# Fitting a nanobody to the sheet of an HMA domain

An exposed beta sheet poses a mixed chemical problem: a binder must cover greasy side chains while accommodating the charges and backbone groups among them. The target here, an HMA domain-containing protein from Thermotoga, presents such a surface to a nanobody. Every structure and binding outcome described below is predicted by computation, not measured.

Target sequence: MRRLNYFMLKGAKTEEDYKRVKEAIEKLDGVFKVDYEMAAEVVGVDYDDEKVSKEQIKSAVDSLGYTLII

Starting nanobody: EVQLVESGGGLVQAGGSLRLSCAASGFTVSDYMMGWYRQAPGKQRVVVASIVFNGAANYANSVKGRFTISRDNAKNTVYLQMNSLKPEDTAVYYCARWTPTEYYSGKSWGQGTQVTVSS

Co-folded model of the target and the binder:
């Protein structure tokens, strides 16, 4: 099923941090679009929830040293 | 058709309060990130406050402790309570829905409501 979720992101401060997060999530099979709003500390993900779970998205982000709130 | 209609702006003296409303139609506000933005004369439109799924809110540093974003899901409406207003809060305030999807990534805007704070 196609899903759009918004996740708060903690621990990222610069646009380069957000780009690292975006790129890590985009590598997951089933992700169609990642974008962010830094001033709001939010990452938006458009994905197929039959191919990737919000827990897998969180794991990819947290392994970079940040915290994605699901 | 997605529509956002802001209201509640006006002229107020410094130290005063206003409550802005954003009535939404064509979508459910709790399914999206909603935000209040403002544009002062000659400046860029910037985010003031945002609210996500579980009601968690974020604020620009310049308004923390003075402004509160909230929503009423039964009325499909987002609010901005503005207290302790300052002349630098003078701007057009816009409600926005942010939609970062593969086929559409951008913000849907209302027409804005003017807030003028006199010293």

Residues are numbered sequentially along each chain, not by an antibody scheme. Each round mutates the template, meaning the best design so far.

1. M33V shortens the binder's Met33, a CDR1 residue that rests against target Tyr6, Glu37, Ala40 and Val42. Is predicted binding diminished in this variant? Yes, greatly, and the template stays. The variant cannot be placed reliably on the target, so its contacts are unknown. A short, branched valine probably cannot span the surface that a flexible methionine covers.

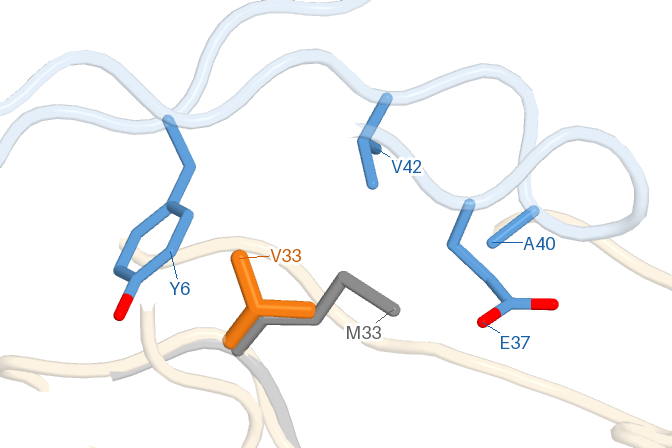
M33V is shown with the old side chain in gray, the new one in orange, and target Tyr6, Glu37, Ala40 and Val42 in blue. Each close-up shows one of several predicted models, with close polar atoms joined by dashes; the text follows the consensus of the predictions, so the two can differ.

2. S50G removes the side chain of Ser50 in CDR2, which only grazes target Ala40. Is this a gain, a loss or neutral for predicted binding? A large loss, so serine is retained. No trustworthy complex emerges. So faint a contact hardly explains the result, though glycine may loosen the binder's strand or leave a gap.

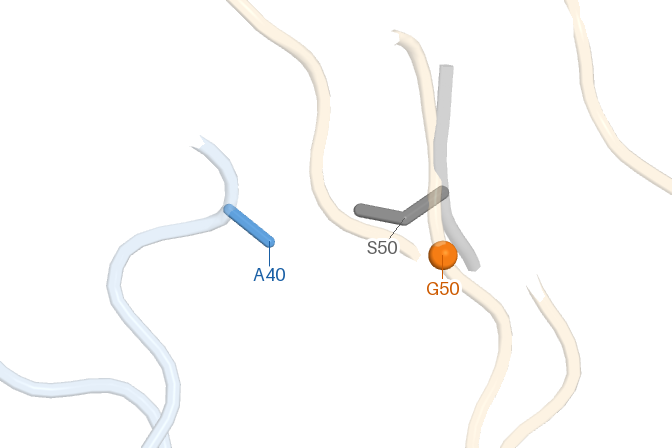
S50G is shown beside target Ala40.

3. E102W+Y103Q changes two CDR3 residues. The binder's Glu102 forms a salt bridge with target Arg2, lies against Phe32 and makes a backbone hydrogen bond to Asp46, while its neighbor Tyr103 leans on target Arg2. Is the pair harmful or helpful? Harmful, the prediction suggests, and it is set aside. The variant's position on the target is uncertain, and the two mutations cannot be judged separately.

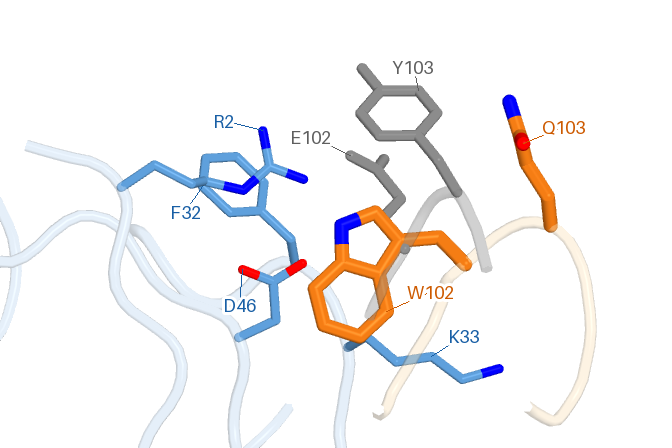
E102W+Y103Q is overlaid on the template's pose, with target Arg2, Phe32, Lys33 and Asp46.

4. F53Y+P100R alters Phe53 in CDR2, which touches target Tyr6, and Pro100 in CDR3, which sits on target Leu4, Tyr6 and Gly44. Which direction does predicted affinity move? Sharply downward, leaving the template unchanged. No dependable binding geometry is found. A long, charged arginine may fit poorly where compact proline sits, but the added hydroxyl at binder position 53 could also contribute.

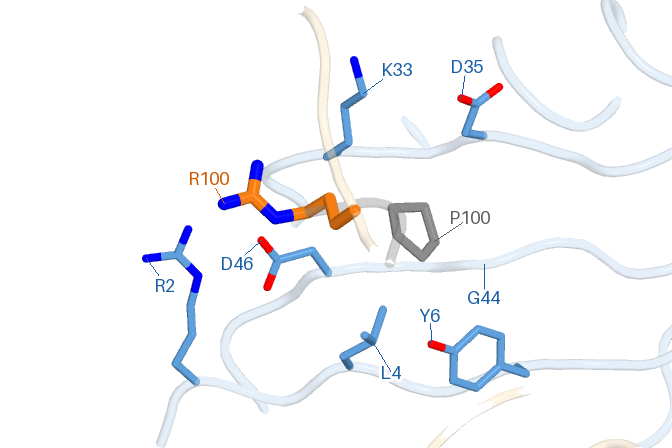
P100R is overlaid on the template's pose, with target Arg2, Leu4, Tyr6, Lys33, Asp35, Gly44 and Asp46.

5. F53Y+W98P again changes the binder's Phe53, next to target Tyr6, along with Trp98 in CDR3. The tryptophan makes a backbone hydrogen bond to target Tyr6 and covers that residue, Asp35, Tyr36, Glu37, Val42 and Gly44. How does predicted affinity change? It falls steeply, and neither mutation is kept. The modelled complex is too uncertain to read. Losing the broad indole ring is a plausible cause, although this pair does not isolate it.

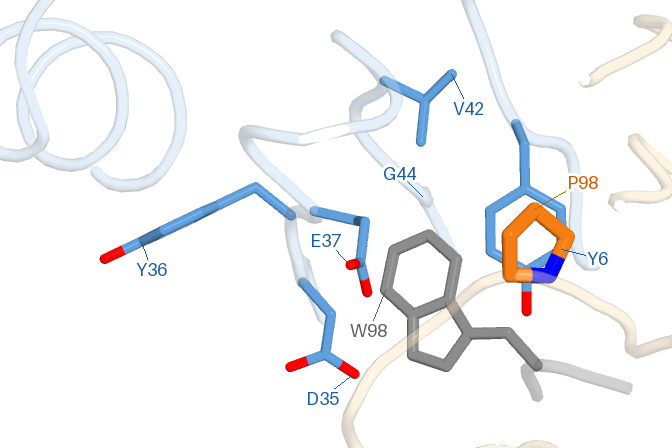
W98P is shown with target Tyr6, Asp35, Tyr36, Glu37, Val42 and Gly44.

6. F53Q replaces the binder's Phe53 ring, lying against target Tyr6, with an amide. If this were the only difference from the template, would predicted binding remain the same? No, it would increase greatly, and this variant becomes the template. Gln53 still touches target Tyr6 and adds hydrogen bonds to Asn5 and to the backbone of Leu4 and Tyr6. Elsewhere, binder Asn58 reaches target Met8, and binder Met33 leaves target Ala40. An amide both donates and accepts hydrogen bonds, which likely suits the exposed backbone of this strand.

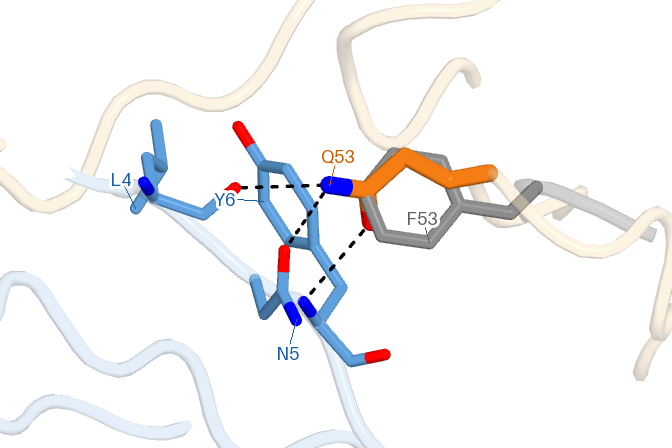
F53Q is shown with target Leu4, Asn5 and Tyr6.

7. V52K+T99Y changes Val52 in CDR2, nestled against target Tyr6 and Val42, and Thr99 in CDR3, which just brushes target Leu4 and Tyr6. Is modelled binding diminished? Yes, severely, so the template stands. The variant has no reliable placement. Putting a charged lysine on a hydrophobic patch is probably costly, though the bulky new tyrosine may share the blame.

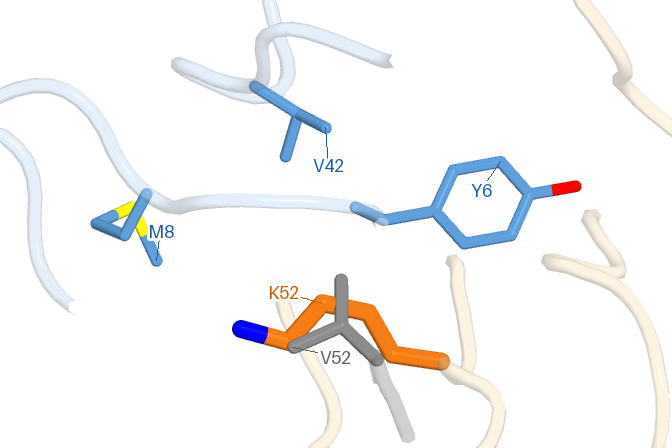
V52K is shown with target Tyr6, Met8 and Val42.

8. Q53Y+N54Y puts two tyrosines into CDR2. They replace Gln53, with its hydrogen bonds to target Leu4, Asn5 and Tyr6, and Asn54, which scarcely reaches target Ile70. Does the prediction show a gain, a loss or no change in binding? A large loss, and the pair is dropped. Binder Tyr53 touches target Tyr6 but makes none of those bonds, while binder Tyr54 only skims target Tyr6 and Met8. Binder Tyr32 also parts from target Tyr6, and binder Val52 from target Val42. The missing hydrogen bonds are a likely part of the cause.

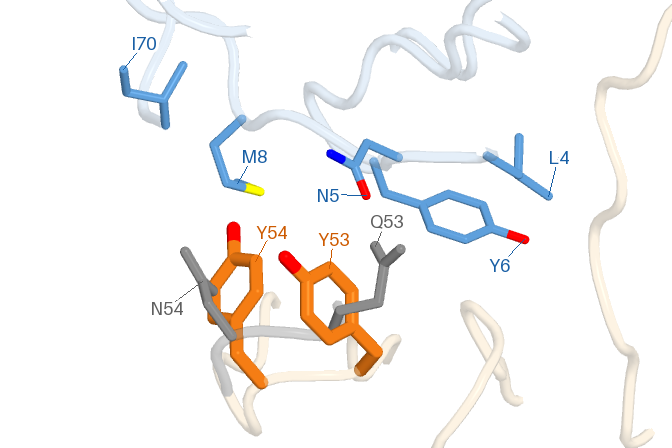
Q53Y+N54Y is shown with target Leu4, Asn5, Tyr6, Met8 and Ile70.

9. S50V places a branched hydrocarbon at the binder's Ser50, which makes only glancing contact with target Ala40. Is it harmful or helpful? Helpful, according to the prediction, and it joins the template. Val50 now sits against target Ala40, while binder Asn58 stops packing there. With glycine below serine and valine above it, filling this small space with nonpolar atoms appears to pay.

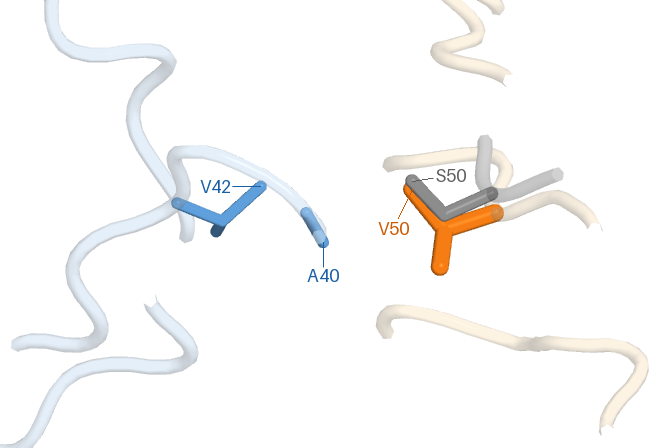
S50V is shown with target Ala40 and Val42.

10. V52I+E102R enlarges the binder's Val52, which contacts target Tyr6, Met8 and Val42. It also reverses the charge of binder Glu102, the partner of target Arg2, Phe32 and Asp46. Which way does computed affinity move? Upward, and both mutations are carried forward. Ile52 meets the same three residues. Arg102 gives up the salt bridge but keeps the contact with target Phe32 and the backbone hydrogen bond to Asp46. Isoleucine may fill its patch more fully, or arginine may suit the nearby acid, but neither can be credited alone.

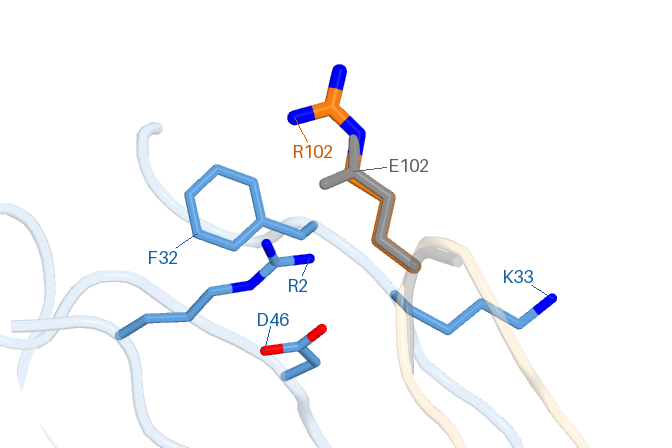
E102R is shown with target Arg2, Phe32, Lys33 and Asp46.

11. K107Q neutralizes Lys107 in CDR3, which forms a salt bridge with target Glu37. What happens to predicted affinity? It falls, so lysine stays. Gln107 finds no lasting partner. Contacts also vanish between binder Ala56 and target Met8, binder Pro100 and target Tyr6, and binder Thr101 and target Asp46. The charge pair may therefore help seat the wider interface.

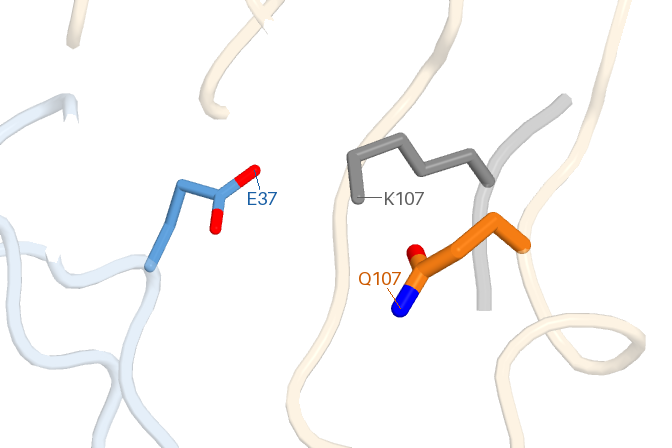
K107Q is shown beside target Glu37.

12. R102F puts an aromatic ring in place of the binder's Arg102, which lies on target Phe32 and makes a backbone hydrogen bond to Asp46. With this as the only difference, would predicted binding remain the same? Yes, about the same, and the template keeps arginine. Phe102 preserves both interactions. Glutamate, arginine and phenylalanine all make them, suggesting that these contacts depend little on charge.

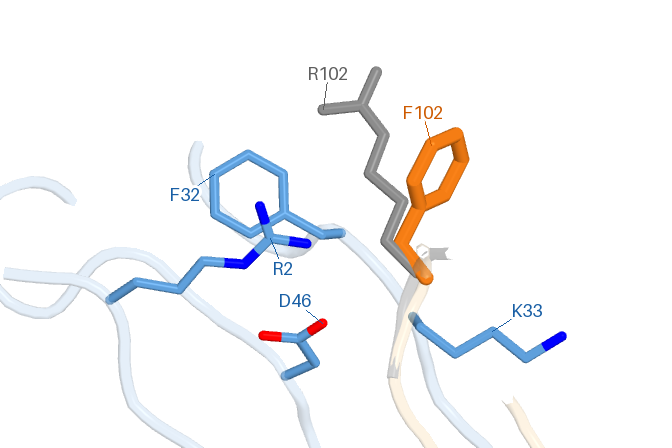
R102F is shown with target Arg2, Phe32, Lys33 and Asp46.

13. Y32F removes the hydroxyl from Tyr32 in CDR1, which rests on target Leu4 and Tyr6. Is binding expected to diminish? No, it is essentially undiminished in the prediction, and the template is left as it is. The new phenylalanine touches the same two residues, so the ring probably does the work.

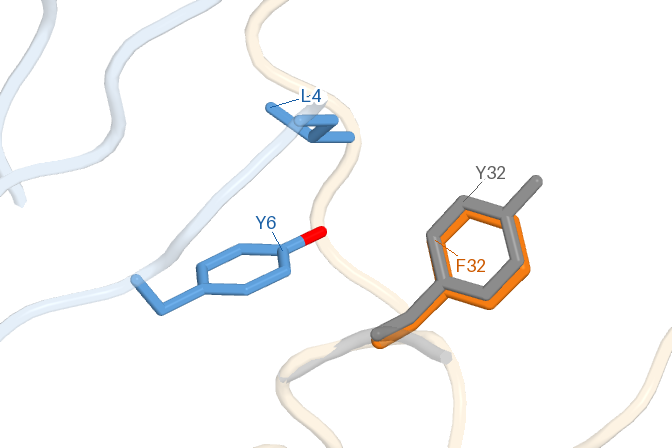
Y32F is shown with target Leu4 and Tyr6.

14. P100S substitutes a small polar residue for the binder's Pro100, seated on target Leu4, Tyr6 and Gly44. Would you call this a gain, a loss or neutral for predicted binding? A large loss, and proline remains. Ser100 makes only faint contact with target Leu4, Tyr6, Lys33, Asp35 and Asp46. Binder Trp98 loses target Gly44, and binder Thr101 loses target Asp46. Proline likely supplies both a nonpolar surface and a rigid bend that positions its neighbors.

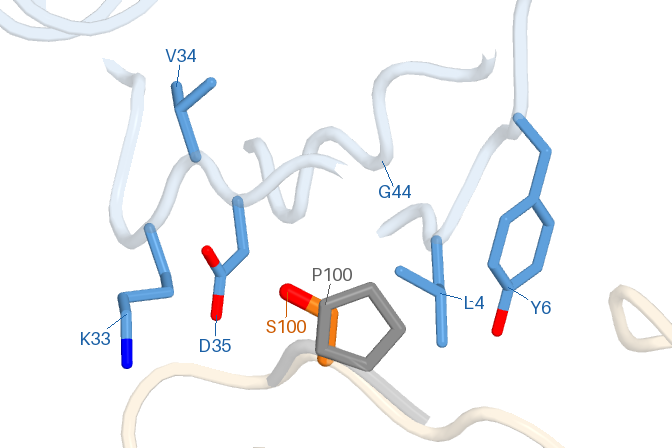
P100S is shown with target Leu4, Tyr6, Lys33, Val34, Asp35 and Gly44.

15. T101F enlarges Thr101 in CDR3, which touches target Leu4 and Asp46. Does it harm or help predicted binding? It harms it, apparently, and is not adopted. Phe101 keeps target Leu4 but loses Asp46. Binder Pro100 gains a contact with target Asp35, while Tyr37 in the binder's framework loses its hydrogen bond to target Glu37. The larger ring may nudge the nanobody out of its seat.

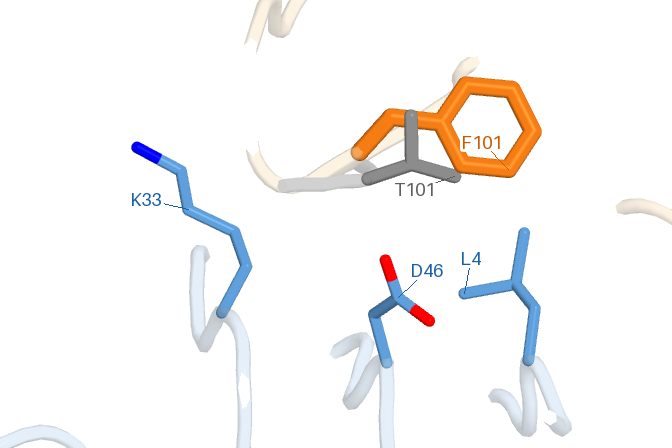
T101F is shown with target Leu4, Lys33 and Asp46.

16. Q53Y+P100L replaces binder Gln53, hydrogen-bonded to target Leu4, Asn5 and Tyr6, and binder Pro100, resting on target Leu4, Tyr6 and Gly44. In which direction does predicted affinity go? Downward, so the template holds. Tyr53 merely grazes target Tyr6 and Lys54, while Leu100 spreads over target Leu4, Lys33, Val34, Asp35 and Gly44. Binder Ser105 gains packing against target Asp35, but binder Trp98 loses target Glu37 and binder Thr101 loses target Asp46. Lost hydrogen bonds, a looser loop or both may outweigh leucine's broader reach.

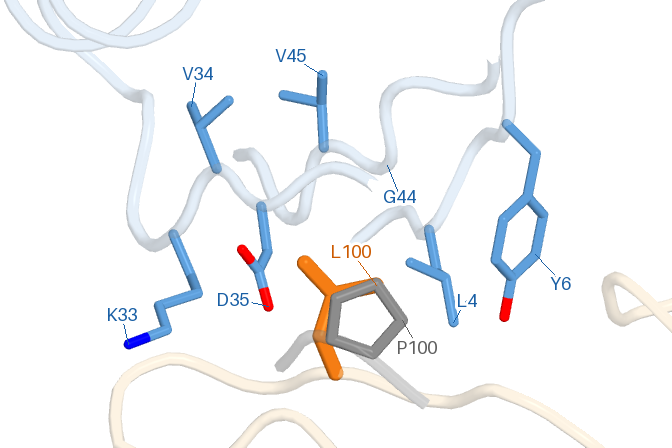
P100L is shown with target Leu4, Tyr6, Lys33, Val34, Asp35, Gly44 and Val45.

The best design overall is the template from round 10, which carries S50V+V52I+F53Q+E102R. Its interface is modelled with confidence, and its predicted binding ranks far above that of the starting nanobody.

Final sequence: EVQLVESGGGLVQAGGSLRLSCAASGFTVSDYMMGWYRQAPGKQRVVVAVIIQNGAANYANSVKGRFTISRDNAKNTVYLQMNSLKPEDTAVYYCARWTPTRYYSGKSWGQGTQVTVSS

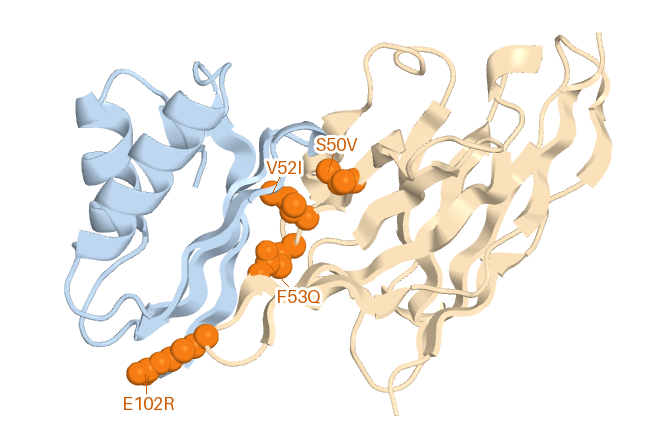
The whole final complex is shown with the target in pale blue, the binder in pale orange, and the side chains that differ from the start as orange spheres.

The predictions favor a binder that covers the sheet around target Tyr6 and Val42 with nonpolar side chains. The binder's Met33, Ile52, Trp98 and Pro100 provide that cover, joined by tyrosine or phenylalanine at position 32 and by Val50 against target Ala40. Around this center, they favor well-placed polar partners: an amide at binder position 53 for the target's strand backbone, and a positive charge at binder position 107 for target Glu37. Binder position 101 does better with threonine than with a bulky ring, whereas 102 accepts arginine or phenylalanine about equally.

On the binder, the predictions argue against shortening Met33 to valine, emptying position 50, trading Pro100 for serine or neutralizing Lys107. Less certainly, because these mutations come only in pairs, they also disfavor lysine at 52, tyrosine at 53, proline at 98, and arginine or leucine at 100.